Interviewer: The target is an ESX-1 secretion-associated protein from Streptomyces: MTNTDPKDLAAQAAEAIRNLNHATQSTKGELTYPGDAYKTVASLKLLTQRLPQSFEQLAGFLEVLATGAVTADYGAPDDHLAEARSGLGSAAIIAETLAGHLDRAHSALAPLGYDTTAEA

The starting minibinder is: SPEAERRSKEIIDEAAAVLIELGYLLGKAAAGEGDQPERIEQLFDRAIELLRELAAVSGRDFEWVIEALQNSRRIYERRRQ

This is the structural model for those sequences.
């Protein structure tokens, strides 16, 4: 993977989730056993745990950008930048809670197995 | 420590709930769908208080979030006048 453009990387992540949504449709049959859900939730937890750092770094860029010659089609440029930073700050805290809930789900899946002898 | 980690999770969960309500009410005020200035100010106060407590308990730095909230509060207060 050689693309270092943040907007392209974020778009790729969004595309991967869209593909995940398609792959996990009940009609696809790609989710069969509890282990499939366990591994999928583990990766979604990891994804969510990584989000606060990205939000913080984007908010840091917006703070630097506020010292520049930013223009806006309406309103004050600094107000738009401040609102964006506030949204990213809230998103960072909320992502921590989301990761906690995914951890609870992941932990609840850990002891599950599947009895394949009933299918044979 | 297990106690500090448990307390941090409790604070994070409460802070998230406060921020979700604050964002919802700020959005409604901006859209002209109702303004609850006393509740909004209480939620700003509570969010900042919780983030400061979280920083103290966890040793983590949340000043960038606190600063962002204070700026959002100033914009809200200015728009009300």
């Amino acid at each position: 993977m050689t693309n270092t453009d943040p907007k392209d990387l974020a778009a790729q992540a969004a595309e991967a989730i869209r593909n995940l949504n398609h792959a996990t449709q009940s009609t696809k049959g790609e989710l069969t056993y509890p282990g499939d859900a366990y591994k999928t939730v583990a990766s979604l937890k990891l994804l969510t745990q990584r989000l606060p750092q990205s939000f913080e770094q984007l908010a840091g860029f917006l703070e630097v950008l506020a010292t520049g010659a930013v223009t806006a089609d309406y309103g004050a440029p600094d107000d738009h930048l401040a609102e964006a930073r506030s949204g990213l700050g809230s998103a960072a805290i909320i992502a921590e809670t989301l990761a906690g809930h995914l951890d609870r789900a992941h932990s609840a899946l850990a002891p599950l197995g599947y009895d394949t002898t009933a299918e044979a | 420590s297990p106690e500090a980690e448990r307390r941090s999770k409790e604070i994070i969960d409460e802070a998230a709930a406060v921020l979700i309500e604050l964002g919802y009410l700020l959005g409604k005020a901006a859209a002209g769908e109702g303004d609850q200035p006393e509740r909004i100010e209480q939620l700003f106060d509570r969010a900042i208080e919780l983030l400061r407590e979280l920083a103290a308990v966890s040793g983590r730095d949340f000043e960038w979030v606190i600063e962002a909230l204070q700026n959002s509060r100033r914009i809200y207060e200015r728009r009300r006048q």

Designer: Every structure and binding verdict here comes from computed predictions, not from measurement.

Interviewer: How does the first round go, with W64N and I75N in the binder's third helix?

Designer: W64 lies against target E56, A59, L88, G89 and A92, and I75 against target D79 and E83. The variant ranks lower. It has no reliable modelled placement, but smaller polar side chains probably sacrifice packing.

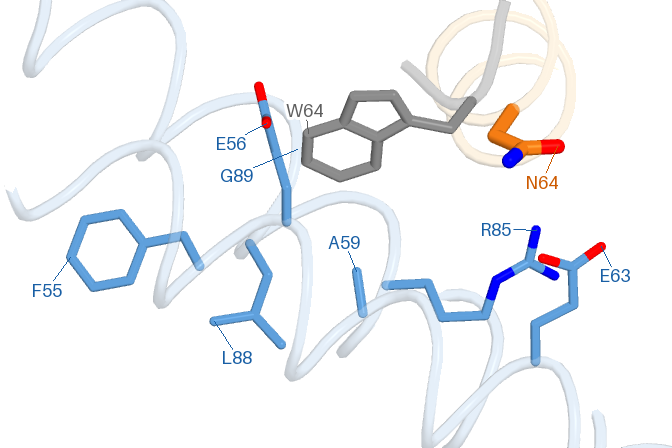
W64N near target E56, A59 and G89, with the old side chain gray, the new one orange and target residues blue. These views use one predicted model apiece and draw its polar contacts as dashes; a bond that most other predictions lack is treated as absent in the text.

Interviewer: What about A15I with V65S?

Designer: A15, in the first helix, grazes target I93, while V65 rests on target G89. This pair is computed to be unfavorable. The geometry is uncertain, though serine may cover the glycine poorly.

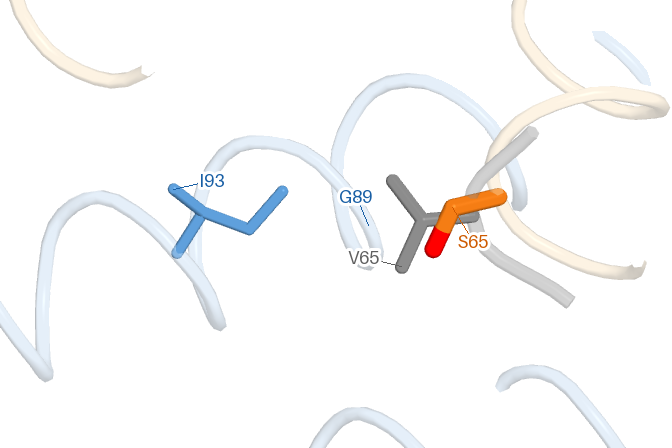
V65S beside target G89 and I93.

Interviewer: And D13H with L19Y?

Designer: D13 hydrogen-bonds to target T97, and L19 covers target S90 and I93. A weaker binder is expected, with no clear docking arrangement. Histidine could disrupt the bond, or tyrosine could crowd the surface.

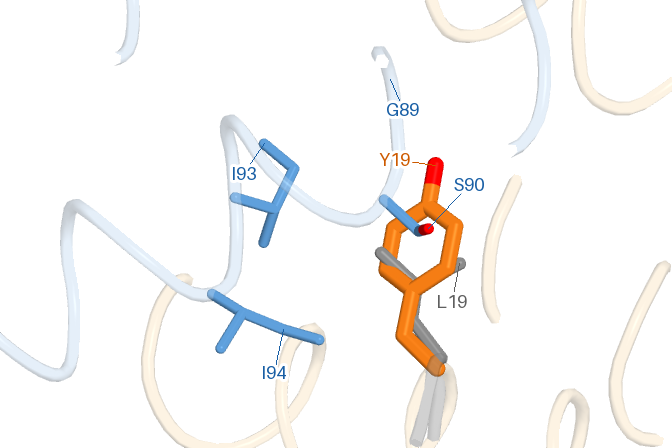
L19Y near target S90, I93 and I94.

Interviewer: What do W64K and S72Y do?

Designer: W64 spans the target patch around A59 and G89, while S72 skims target E83 and S86. The design ranks lower. Its contacts are unresolved, but flexible lysine may be a poor replacement for a broad ring.

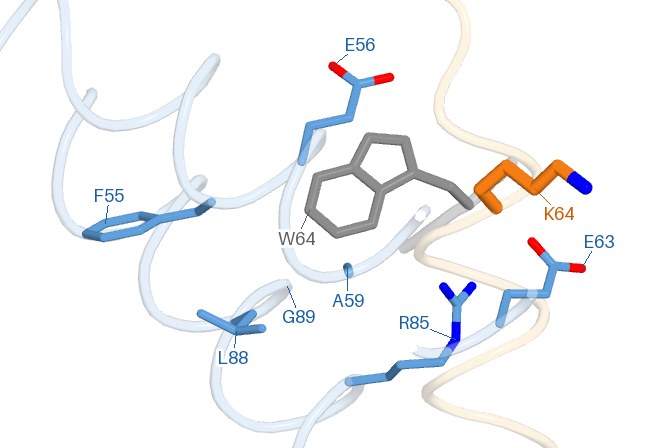
W64K laid onto the baseline's pose, near target E56, A59 and G89.

Interviewer: How about I12V and A16L?

Designer: I12 leans on target E96 and makes a backbone hydrogen bond with T97; A16 nestles against target I94 and T97. This variant ranks far lower and cannot be placed reliably. Leucine may overfill alanine's space, or valine may fall short.

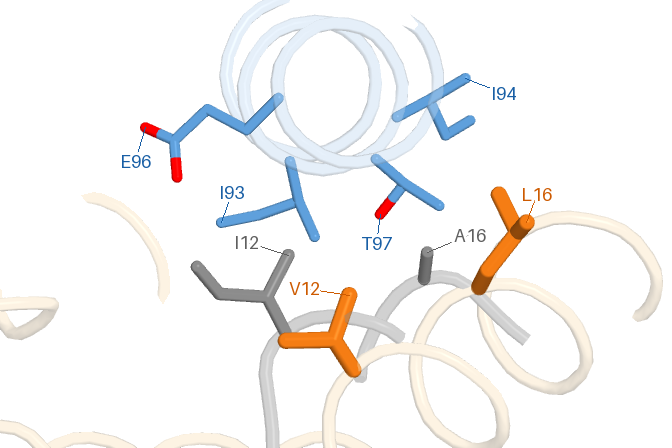
A16L and I12V beside target I94, E96 and T97.

Interviewer: What happens when F62W accompanies W64N?

Designer: F62 reaches from a binder loop to target I93, near W64's patch. A much weaker binder is expected. With no trustworthy pose, lost packing at 64 and crowding at 62 both remain plausible.

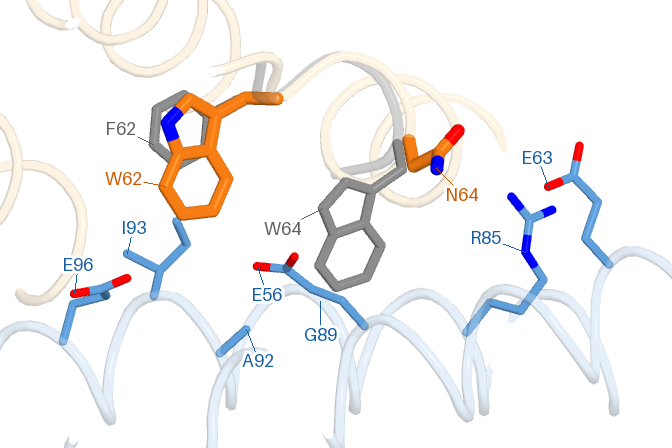
W64N and F62W near target E56, G89 and I93.

Interviewer: And D13I with W64Y?

Designer: These replace the hydrogen-bond partner of target T97 and the ring over target G89. The combination is computed to be unfavorable. Placement is uncertain, but isoleucine's side chain cannot hydrogen-bond and tyrosine is smaller than tryptophan, so either could contribute.

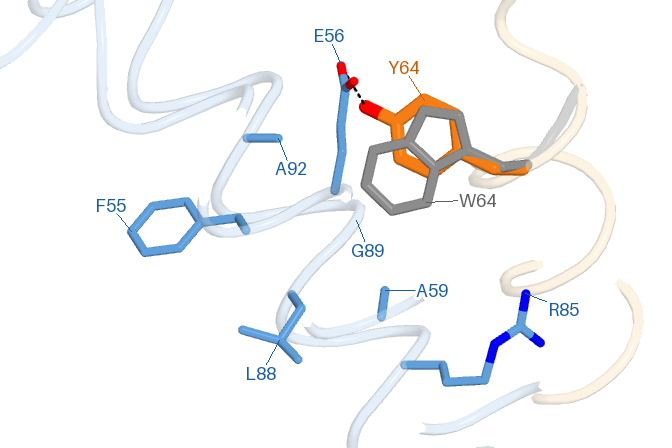
W64Y beside target E56, A59 and G89.

Interviewer: What comes of A15W and A16Y?

Designer: A15 brushes target I93, and A16 sits against target I94 and T97. The pair ranks far lower, without a dependable pose. Large rings probably hold the helices apart. The starting design remains the baseline.

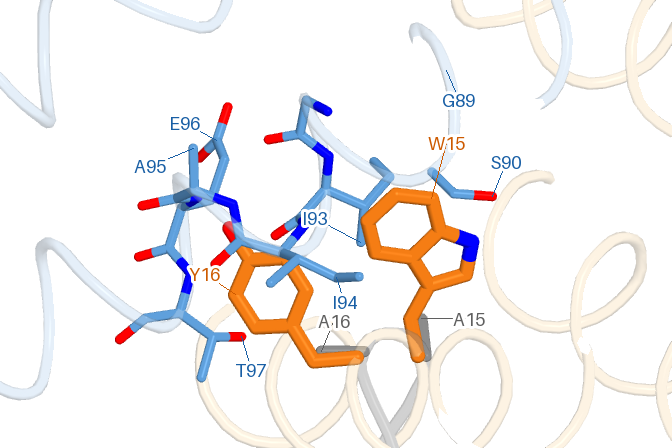
A16Y and A15W laid onto the baseline's pose, near target I93, I94 and T97.

Interviewer: How about N71A with S72K?

Designer: Both old residues make only glancing contact, N71 with target A82 and S72 with target E83 and S86. This design ranks higher and becomes the baseline. A71 merely brushes target A82 and R85, but K72 lies along target E83 and S86, forming a salt bridge with E83. Its reach and positive charge may explain the gain, though neither substitution is isolated.

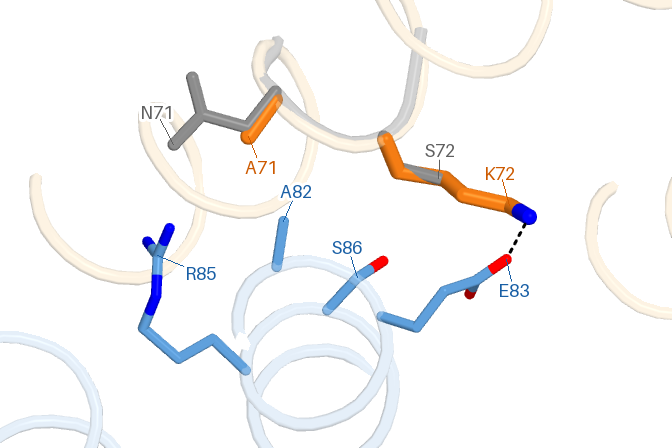
S72K and N71A beside target A82, E83, R85 and S86.

Interviewer: What do R60H and A71F do on that baseline?

Designer: R60, in the loop, forms a salt bridge with target E96, while A71 sits lightly by target A82 and R85. The change is computed to be strongly unfavorable, and the docking is unclear. Shorter, mostly neutral histidine probably loses the bridge, and phenylalanine may not fit.

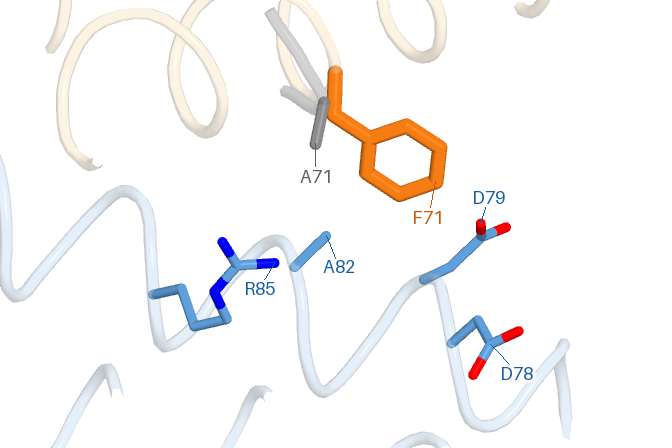
A71F near target D79, A82 and R85.

Interviewer: And S1N with W64Y?

Designer: S1 has no persistent target contact. W64 covers its usual patch and here also hydrogen-bonds to target E56. The variant ranks lower. N1 stays unengaged, and Y64 keeps only packing against E56. Binder A68 gains target S86, but binder I12 and V65 lose packing against target T97 and I93, respectively. With position 1 outside the interface, tyrosine's reduced coverage is the likely cause.

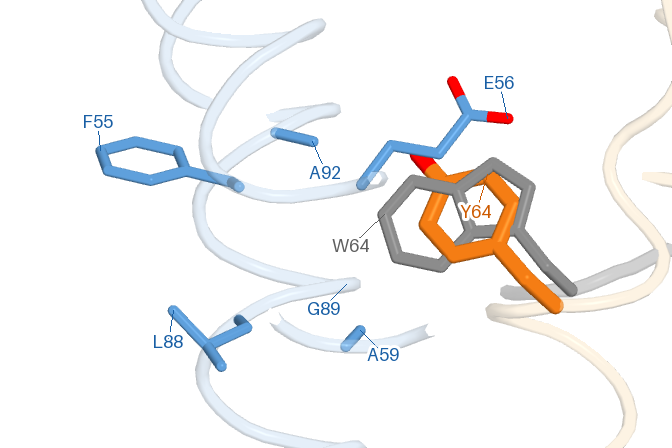
W64Y near target E56, A59, L88, G89 and A92.

Interviewer: What about D13E and K72H?

Designer: D13 bonds to target T97, and K72 bridges to target E83 while touching S86. The result is expected to be a stronger binder and becomes the baseline. The longer E13 rests on target T97, hydrogen-bonds to H101 and forms a salt bridge with R104. H72 gives up the bridge but contacts and hydrogen-bonds to target S86, while binder I12 loses its backbone bond to T97. The new polar contacts may outweigh the losses, but the credit cannot be divided.

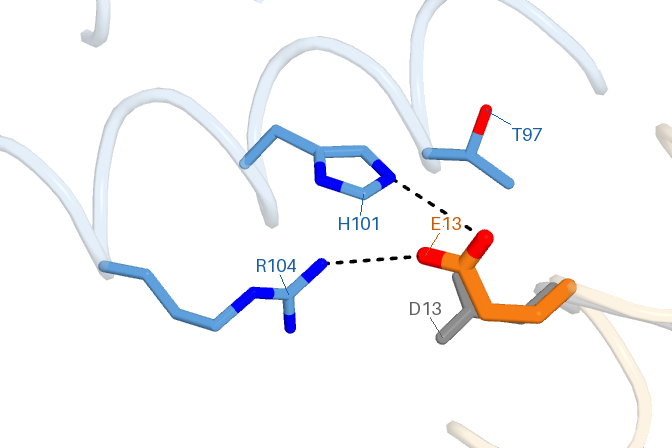
D13E beside target T97, H101 and R104.

Interviewer: How does the round with F62L and R78E go?

Designer: F62 covers target I93, and R78 pairs with the negative charge of target D79. The design ranks far lower. L62 only grazes I93, binder V65 loses that contact, and E78 puts an acid beside D79. Thinner hydrophobic packing and charge repulsion could both contribute.

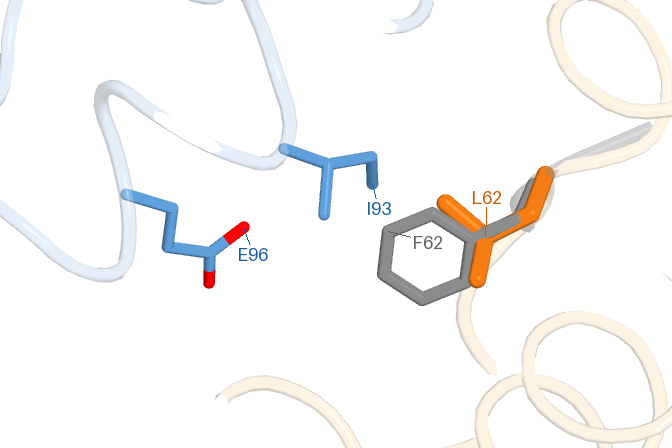
F62L near target I93 and E96.

Interviewer: And H72T with I75K?

Designer: H72 touches and hydrogen-bonds to target S86, while I75 leans on target D79. Together, the substitutions are computed to be very unfavorable. No reliable pose emerges. Threonine may be too short to replace histidine, and any attraction between lysine and D79 apparently fails to compensate.

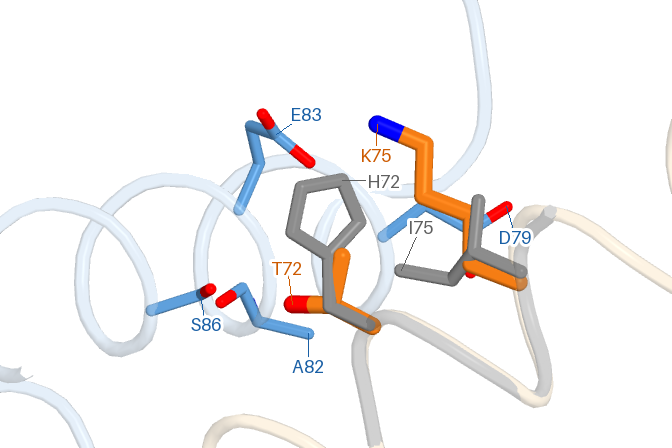
H72T and I75K beside target D79, E83 and S86.

Interviewer: What happens with E13D and L51A?

Designer: E13 reaches target T97, H101 and R104, and L51, in the second helix, meets target I93. This is expected to be a much weaker binder. D13 has just its hydrogen bond to T97, A51 makes no lasting target contact, and binder V65 loses I93. Removing leucine may loosen the hydrophobic cluster, although the shorter acid could matter too.

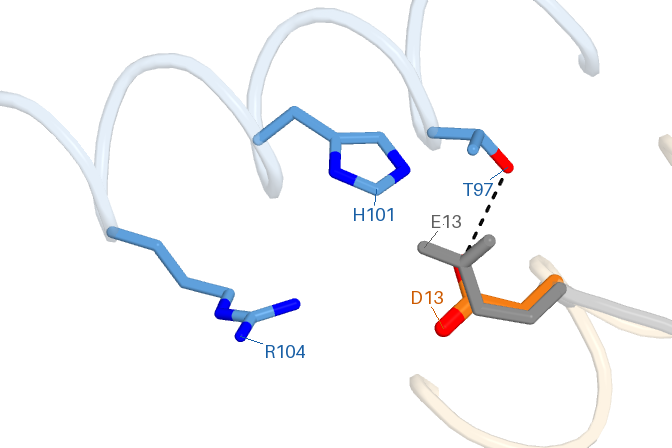
E13D near target T97, H101 and R104.

Interviewer: What about E13D with V65F?

Designer: E13 has those same partners, and V65 sits on target G89 and I93. The variant ranks higher and becomes the baseline. D13 again bonds to T97, while F65 spreads across target S86, G89 and S90. Binder I12 loses packing against T97, and W64 loses target L88 and A92. Glycine has no side chain, so it plausibly leaves room for the ring, which may offset those losses. E13D is tolerated here, pointing to L51A as the likelier problem in the previous round.

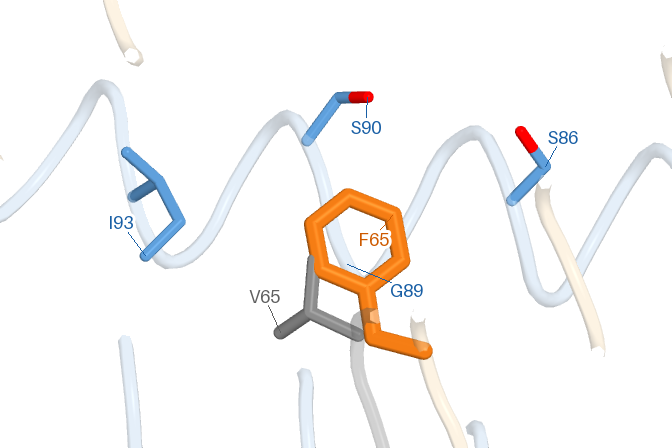
V65F beside target S86, G89, S90 and I93.

Interviewer: Which design ranks highest overall?

Designer: That one, which carries V65F, N71A and S72H relative to the start. It ranks far higher than the starting design, and its interface is confidently predicted: SPEAERRSKEIIDEAAAVLIELGYLLGKAAAGEGDQPERIEQLFDRAIELLRELAAVSGRDFEWFIEALQAHRRIYERRRQ

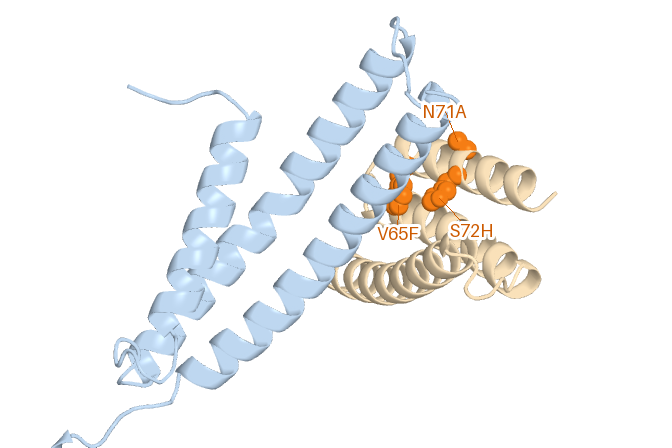
The final complex, with the target pale blue, the binder pale orange and side chains differing from the start as orange spheres.

Interviewer: What does this target want from a binder?

Designer: The predictions favor hydrophobic cover for target I93 and I94, supplied by binder L19, I20, L51 and F62, with a small alanine at 16. Around target G89 they favor broad aromatic rings: tryptophan at binder 64 and phenylalanine at 65. Binder I12, A68 and I75 extend the packing.

At the edges, they favor an acid at binder 13 near target T97, histidine at 72 for target S86, and arginines at 60, 78 and 79 opposite target E96, D79 and E83, respectively.

Because substitutions come in pairs, lessons about single positions are inferences. Still, the predictions argue against bulk at binder 15 and 16, smaller side chains at 51, 62 or 64, polar replacements at 75, and an acid facing target D79.